The binder covered a helical surface of a cytoplasmic protein from Bacillales, where aromatic and aliphatic side chains lay among lysines, arginines and acidic residues. The binder was a nanobody, and all three of its binding loops, CDR1, CDR2 and CDR3, reached this surface. None of these binders was made or tested, so every structure and binding effect here is a prediction.

Target sequence: MFFSKKQKLRREYDEKLVGLIKGAKQDLDDIQHLEGIADDFELSTIAQKKIAESKYFYLFKEARIRKVLIK

Starting nanobody: QVQLQESGGGLVQPGGSLRLSCAASGDIDEFDIFGWYRQAPGHQRELVAVKFLEVFTSYTESVKGRFTISRDNARKMVYLQMNSLKPEDTAVYYCNAEILRISDGSFHFEDYWGQGTQVTVSS

Computed backbone of the complex, before any changes:
């Protein structure tokens, strides 16, 4: 099926957004796993967790806005 | 499949306290966002408190300073501590959880609700 230029740009945006969300979820899982293994909590690990949570929160909000606008 | 179950409701006098609990079951390891909602007879369900991971917490104005949402990720539990209860707080309280899912280049939200627990504030 042929897609219009506008539909192609929307798909490319959604694919990029999905990739960013996937990465943010993976980063959160990785830092949470490391925290469960290591007994010592360095400042860089605490900062990395806060960054990962904030990044995911931002992307979660973007995804919700995207669903409202697309619908 | 996620299921949510509230507990801790009951009858309490004005000025009293209750702690509501919400247990999550099924295959979910992490919820993105938890919330407590309430519905009084003849009213629409309204947001009471919401918590996204450890990064964002919000309350409806009428409960600020009196209610506290918290969670225990290891046990998959969410709590609502309700202090200084008023007759206006009488309602069925519902636990809510939401997950952002990714599949095949797309995303969708999954929204889960408990069955509710009655809170009655009356002398």
């Amino acid at each position: 099926m042929f897609f219009s230029k506008k539909q192609k740009l929307r798909r490319e945006y959604d694919e990029k957004l999905v990739g960013l969300i996937k990465g943010a979820k993976q980063d959160l899982d990785d830092i949470q796993h490391l925290e469960g293994i290591a007994d010592d909590f360095e400042l860089s690990t605490i900062a990395q967790k806060k960054i990962a949570e904030s990044k995911y929160f931002y992307l979660f909000k973007e995804a919700r806005i995207r669903k409202v606008l697309i619908k | 499949q996620v299921q949510l179950q509230e507990s801790g409701g009951g009858l309490v006098q004005p000025g009293g306290s209750l702690r509501l609990s919400c247990a999550a079951s099924g295959d979910i390891d992490e919820f993105d966002i938890f919330g407590w909602y309430r519905q009084a007879p003849g009213h629409q369900r309204e947001l009471v408190a919401v918590k996204f991971l450890e990064v964002f917490t919000s309350y409806t104005e009428s409960v600020k300073g009196r209610f506290t949402i918290s969670r225990d990720n290891a046990r998959k539990m969410v709590y609502l501590q309700m202090n200084s209860l008023k007759p206006e707080d009488t309602a069925v309280y519902y636990c809510n959880a939401e997950i952002l899912r990714i599949s095949d280049g797309s995303f969708h939200f999954e929204d889960y609700w408990g069955q509710g627990t009655q809170v009655t504030v009356s002398s």

Residues are numbered sequentially along each chain, not by an antibody scheme. Each variant carried substitutions in the binder and was compared with the incumbent, the best design up to that point.

## Variant 1

With phenylalanine 52 to alanine and glutamate 54 to proline, the variant showed far poorer predicted binding. In CDR2, Phe52 had rested against the target's Tyr56, Phe57 and Phe60, while Glu54 only grazed the target's Glu53. No reliable pose emerged. Losing the ring may have left a hollow, though proline could also have distorted the loop.

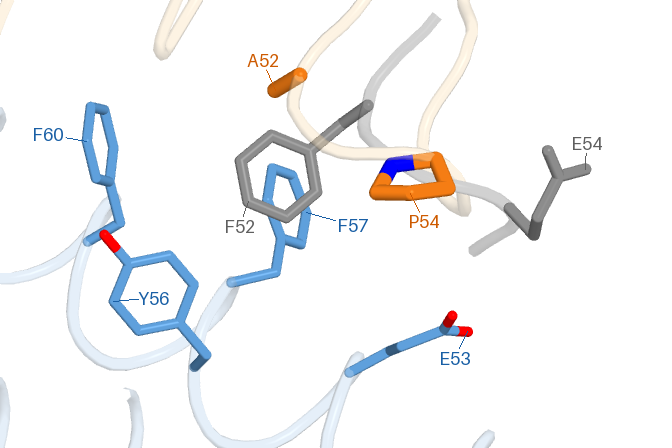
Phenylalanine 52 to alanine and glutamate 54 to proline, with old side chains in gray, new ones in orange, and target Glu53, Tyr56, Phe57 and Phe60 in blue. Here and below, any dashes link polar atoms that lie close in one sampled model; the discussion ignores those that don't recur across predictions.

## Variant 2

Given glycine 105 to serine and phenylalanine 107 to tryptophan, the variant was expected to surpass the incumbent, and both CDR3 substitutions were carried forward. Trp107 kept the old packing on target Leu17, Ala63, Arg66 and Lys67 and the backbone hydrogen bond to Lys67. It also reached Asp14 and Val18 and hydrogen-bonded to the backbone of Ala63. Ser105, like the glycine, only brushed the target, so the larger indole with its NH donor seemed the likelier contributor.

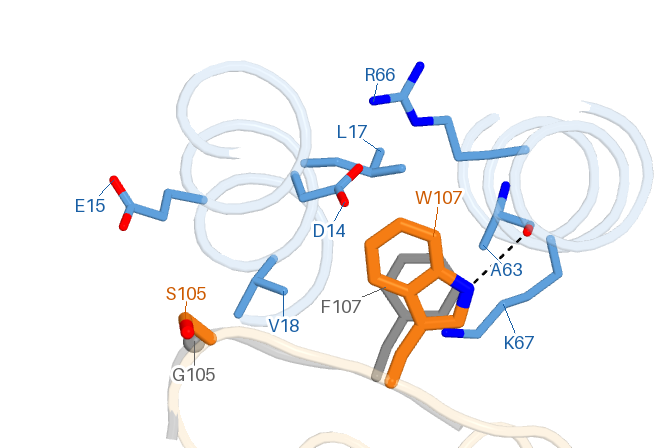
Phenylalanine 107 to tryptophan and glycine 105 to serine, with target Asp14, Leu17, Val18, Ala63 and Lys67.

## Variant 3

With aspartate 32 to phenylalanine and phenylalanine 109 to tryptophan, the binder's hold was predicted to loosen sharply. Asp32 in CDR1 had hydrogen-bonded to target Tyr56 and leaned on Tyr56 and Phe60, while Phe109 in CDR3 had covered target Phe60, Ala63, Arg64 and Lys67. The variant could not be placed with confidence. The missing hydrogen bond or a poor fit of either new ring may have been responsible.

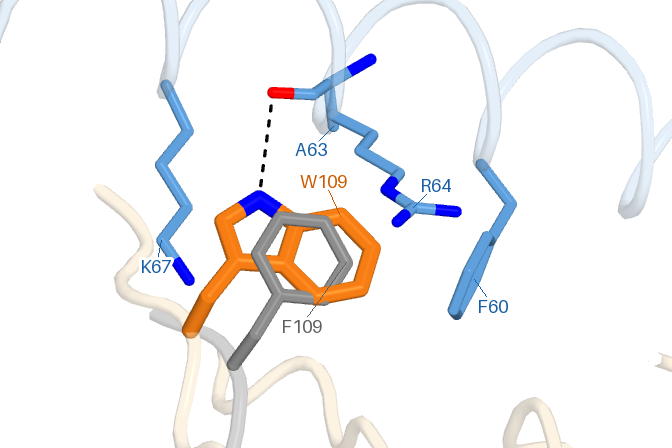
Phenylalanine 109 to tryptophan, with target Phe60, Ala63, Arg64 and Lys67.

## Variant 4

When phenylalanine 52 to valine and tryptophan 107 to methionine were tried, modelled binding dropped steeply. Two broadly packed rings disappeared together, and no dependable pose remained. Valine has little reach toward the target's aromatic cluster, and methionine cannot donate the indole's hydrogen bond to target Ala63, so either could have done the damage.

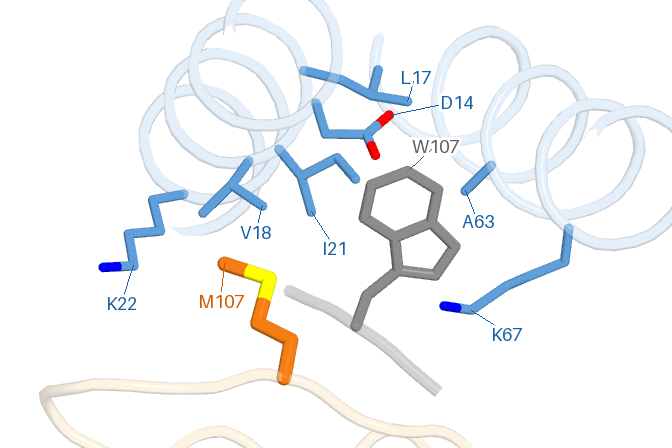
Tryptophan 107 to methionine, laid onto the earlier design's pose, with target Leu17, Val18, Ala63 and Lys67.

## Variant 5

Leucine 100 to phenylalanine with serine 105 to threonine was a probable impairment. In CDR3, Phe100 kept the leucine's packing on target Ile21, Phe60 and Ala63 and added Tyr56, but the backbone hydrogen bond to target Lys25 was lost. Thr105 grazed only target Val18. The ring may have displaced the backbone, and a new salt bridge from binder Asp104 to target Lys22 did not compensate.

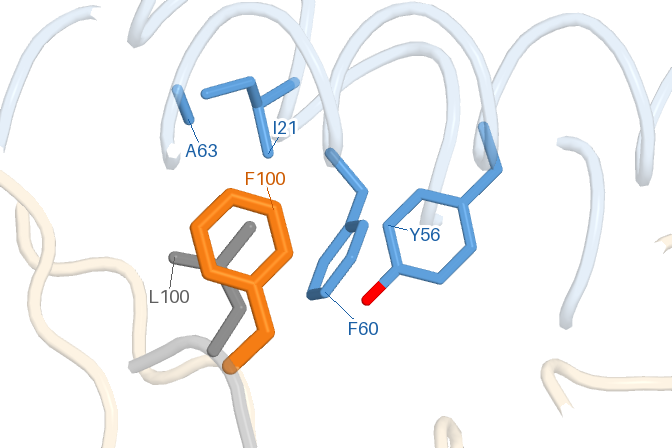
Leucine 100 to phenylalanine, with target Ile21, Tyr56, Phe60 and Ala63.

## Variant 6

The variant with glutamate 54 to leucine and phenylalanine 109 to glutamine showed poorer predicted binding. Leu54 gained packing on target Leu28, Gln32 and Lys49 and a backbone hydrogen bond to Glu53. Gln109, however, touched only target Arg64, and binder Phe52 came away from Tyr56 and Phe60. The gains at the edge apparently did not repay the loss of central hydrophobic packing.

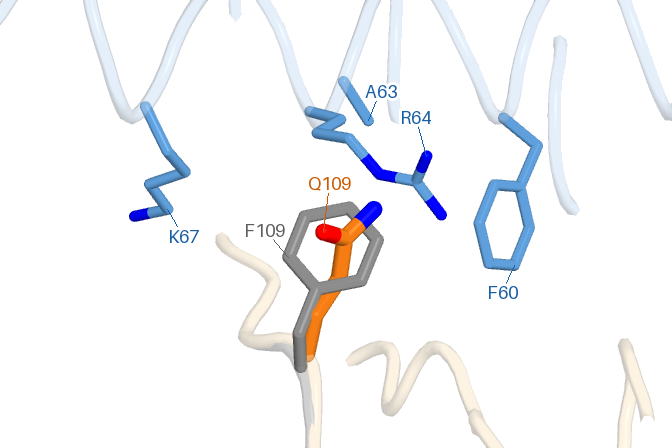
Phenylalanine 109 to glutamine, with target Phe60, Ala63, Arg64 and Lys67.

## Variant 7

Given aspartate 32 to tyrosine and phenylalanine 52 to isoleucine, the variant was expected to fall far short of the incumbent. Both original residues had met target Tyr56 and Phe60, and their replacements yielded no trustworthy pose. Tyrosine is much bulkier than aspartate and isoleucine lacks a flat face, so the fit may have suffered from both sides.

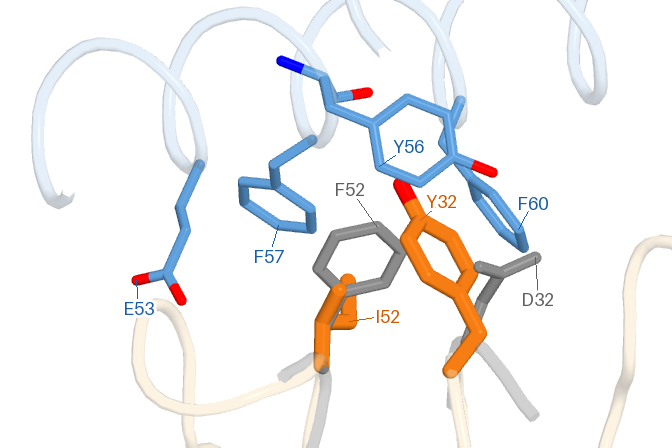
Phenylalanine 52 to isoleucine and aspartate 32 to tyrosine, laid onto the earlier design's pose, with target Tyr56, Phe57 and Phe60.

## Variant 8

With serine 105 to lysine and phenylalanine 109 to valine, the predicted hold loosened greatly, and the pose was uncertain. Ser105 had made only glancing contact, whereas Phe109 had stretched from target Phe60 to Lys67. Valine was probably too short for that span, although the lysine's effect could not be separated.

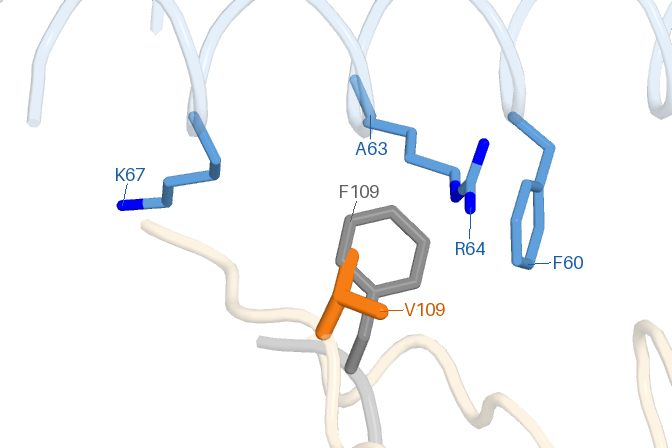
Phenylalanine 109 to valine, with target Phe60, Ala63, Arg64 and Lys67.

## Variant 9

When valine 55 to leucine and glutamate 110 to aspartate were tried, modelled binding rose, and both were retained. Leu55 in CDR2 met the same target residues as valine, Glu53, Ser54 and Phe57, perhaps more snugly. Position 110 in CDR3 had no lasting contact before or after. Nearby, binder Ile33 settled onto target Phe60, and the backbone of binder Glu54 hydrogen-bonded to target Glu53, suggesting a subtle reseating of the loops.

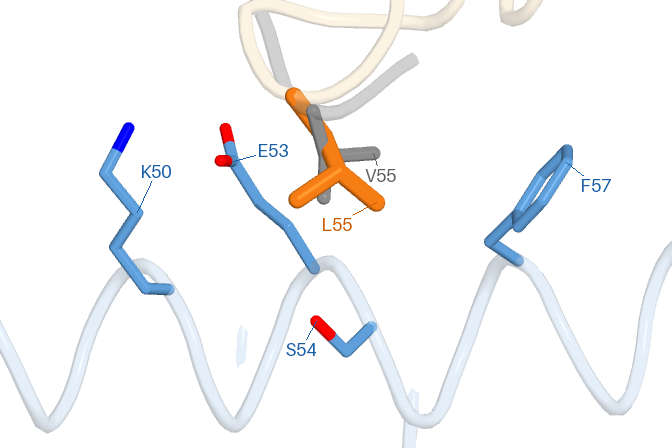
Valine 55 to leucine, with target Lys50, Glu53, Ser54 and Phe57.

## Variant 10

Isoleucine 33 to glutamine with isoleucine 102 to valine was a probable improvement, and this variant became the incumbent. Gln33 in CDR1 still lay against target Phe60, and Val102 in CDR3 against target Ile21 and Lys22. Binder Leu53 lost its contact with target Tyr56, and the new backbone bond from binder Glu54 disappeared. The contacts did not explain the gain.

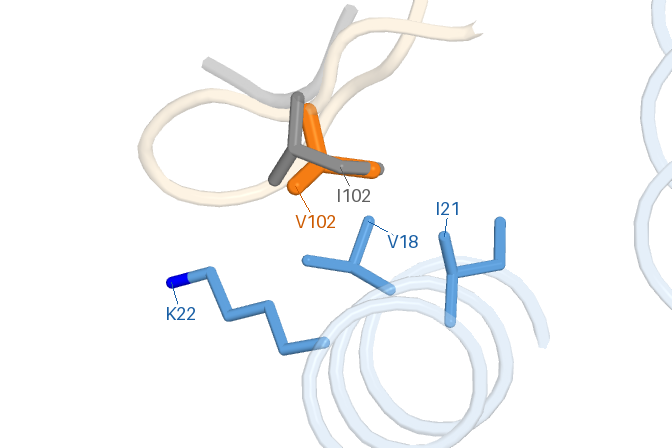
Isoleucine 102 to valine, with target Val18, Ile21 and Lys22.

## Variant 11

With phenylalanine 52 to methionine and leucine 53 to arginine, the variant showed poorer predicted binding. Met52 still reached target Tyr56, Phe57 and Phe60, while the binder's position 53 moved from target Glu53 to Leu28 and Tyr56, forming no salt bridge. A flexible chain may have packed less well than a ring, but the arginine could also have cost something.

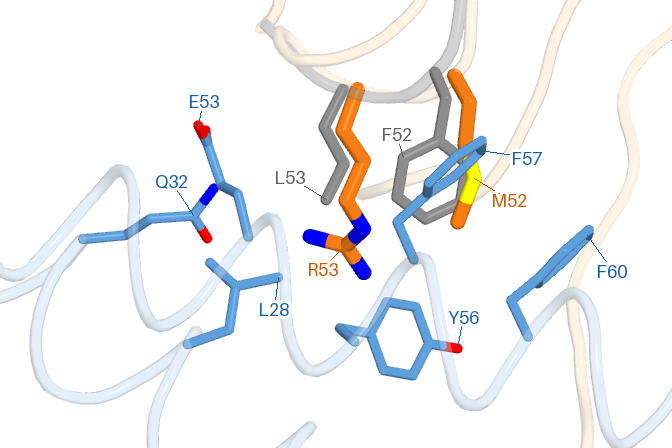
Phenylalanine 52 to methionine and leucine 53 to arginine, with target Leu28, Glu53, Tyr56, Phe57 and Phe60.

## Variant 12

Given glutamine 33 to asparagine and phenylalanine 52 to leucine, the variant was expected to bind far less well than the incumbent. Both original side chains had touched target Phe60, and both replacements were smaller. No convincing pose was found, possibly because too little remained to cover the target's aromatic cluster.

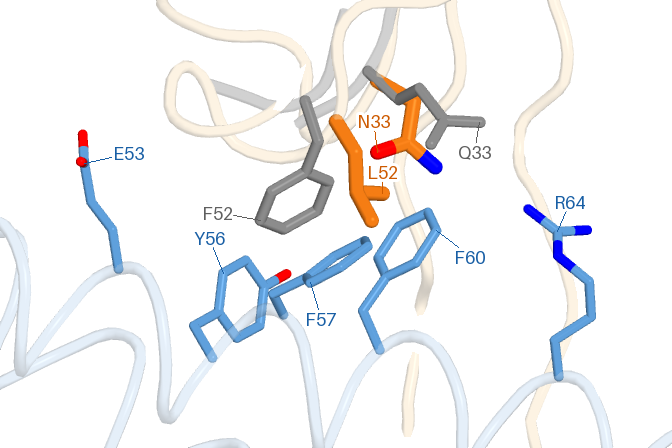
Phenylalanine 52 to leucine and glutamine 33 to asparagine, laid onto the earlier design's pose, with target Tyr56, Phe57 and Phe60.

## Variant 13

With aspartate 32 to glycine and serine 106 to valine, the binder's hold was predicted to loosen. In the incumbent, Asp32 formed a salt bridge with target Lys25 besides its contacts with Tyr56 and Phe60, and glycine kept none of these. Position 106 in CDR3 merely brushed target Val18 either way. Binder Asp29 took over the salt bridge, but binder Trp107 lost both hydrogen bonds, suggesting a disturbance beyond CDR1.

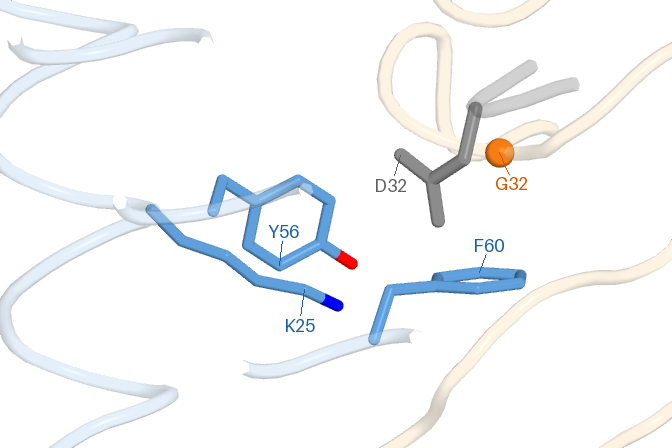
Aspartate 32 to glycine, with target Lys25, Tyr56 and Phe60.

## Variant 14

When serine 105 to glycine and phenylalanine 109 to leucine were tried, modelled binding dropped steeply. The binder adopted a different pose, with Leu109 on target Tyr56 and Phe60, away from Ala63 and Arg64, and Gly105 out of steady contact. The starting design had also carried Gly105, which made the missing ring the stronger suspect.

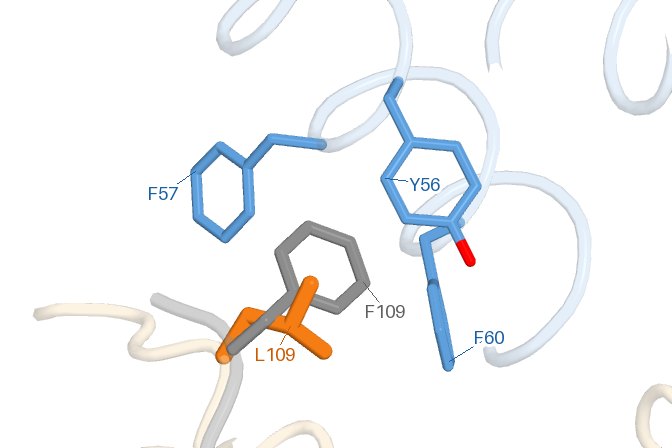
Phenylalanine 109 to leucine, the old binder laid onto the new pose, with target Tyr56, Phe57 and Phe60.

## Variant 15

Aspartate 32 to isoleucine with leucine 55 to histidine was a probable impairment. Ile32 kept none of the aspartate's contacts. His55 left target Ser54 and Phe57 for Lys49 and Lys50, and hydrogen-bonded to target Glu53 through both side chain and backbone. These exposed polar contacts were perhaps a poor exchange for the lost salt bridge and hydrophobic packing.

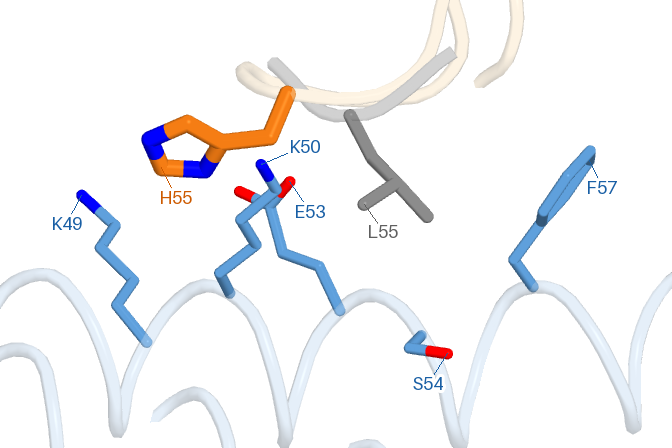
Leucine 55 to histidine, with target Lys49, Lys50, Glu53, Ser54 and Phe57.

## Variant 16

The variant with phenylalanine 52 to leucine and leucine 53 to arginine showed far poorer predicted binding. Arg53 again lay on target Leu28 and Tyr56, while Leu52 kept Phe57 and Phe60 but missed Tyr56. This design differed from variant 11 only at position 52, so leucine was predicted to serve less well there than methionine, plausibly because it could not span all three target rings.

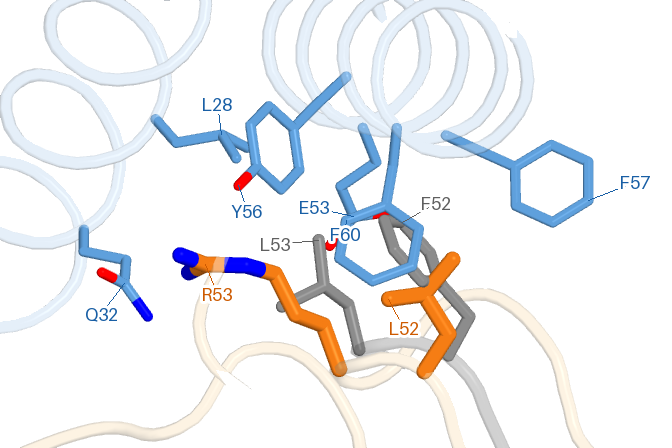
Phenylalanine 52 to leucine and leucine 53 to arginine, with target Leu28, Tyr56, Phe57 and Phe60.

## Variant 17

Given phenylalanine 56 to leucine and phenylalanine 109 to leucine, the variant was expected to fall short of the incumbent. Leu56 in CDR2 stayed on target Phe57. Leu109 kept target Phe60 and Arg64 and gained packing and a backbone hydrogen bond at Lys67, but lost Ala63. CDR3 seemed to shift, as binder Ser103 and Asp104 made backbone hydrogen bonds to target Lys22 while Trp107 lost both of its own.

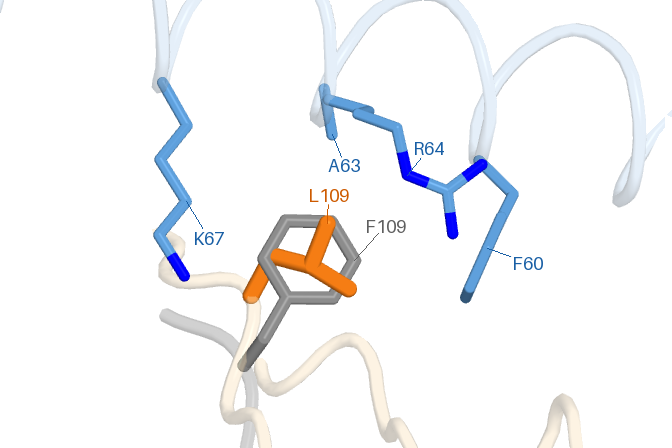
Phenylalanine 109 to leucine, with target Phe60, Ala63, Arg64 and Lys67.

## Variant 18

With leucine 55 to valine and leucine 100 to tyrosine, the predicted hold loosened greatly, leaving no reliable pose. Leu100 had sat among target Ile21, Tyr56, Phe60 and Ala63, its backbone bonded to Lys25. Since earlier designs had tolerated Val55 against target Phe57, the likelier problem was a large ring and hydroxyl in this hydrophobic site.

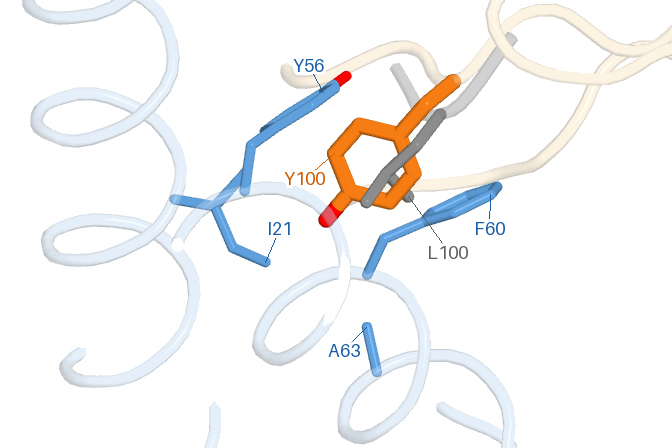
Leucine 100 to tyrosine, with target Ile21, Tyr56, Phe60 and Ala63.

## The final design and the target's preferences

Variant 10 was the best overall, carrying Gln33, Leu55, Val102, Ser105, Trp107 and Asp110. It was predicted to bind far better than the starting nanobody, although its modelled interface was only moderately confident.

Final nanobody: QVQLQESGGGLVQPGGSLRLSCAASGDIDEFDQFGWYRQAPGHQRELVAVKFLELFTSYTESVKGRFTISRDNARKMVYLQMNSLKPEDTAVYYCNAEILRVSDSSWHFDDYWGQGTQVTVSS

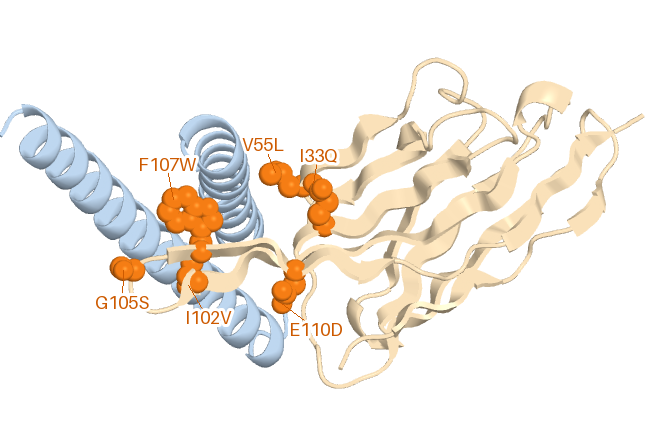
The whole final complex, with the target in pale blue, the binder in pale orange, and side chains that differ from the start as orange spheres.

The substitutions came in pairs, so most single-position preferences remained inferences. The predictions favored phenylalanine at binder position 52, against target Tyr56, Phe57 and Phe60, and at position 109, against Phe60, Ala63 and Arg64. Every variant that replaced either fared worse. At position 107 they favored tryptophan, bridging target Leu17 and Val18 to Ala63 and Lys67.

Around these rings, the predictions favored moderate aliphatic side chains: leucine at binder position 100, leucine at 55 and valine at 102. They also favored Asp32, which engaged target Lys25 and Tyr56. Binder Glu98, paired with target Arg64, was never varied.

The predictions argued against shrinking the central rings, enlarging Phe109, placing aromatics at positions 32 or 100, and giving up central packing for extra contacts at the rim.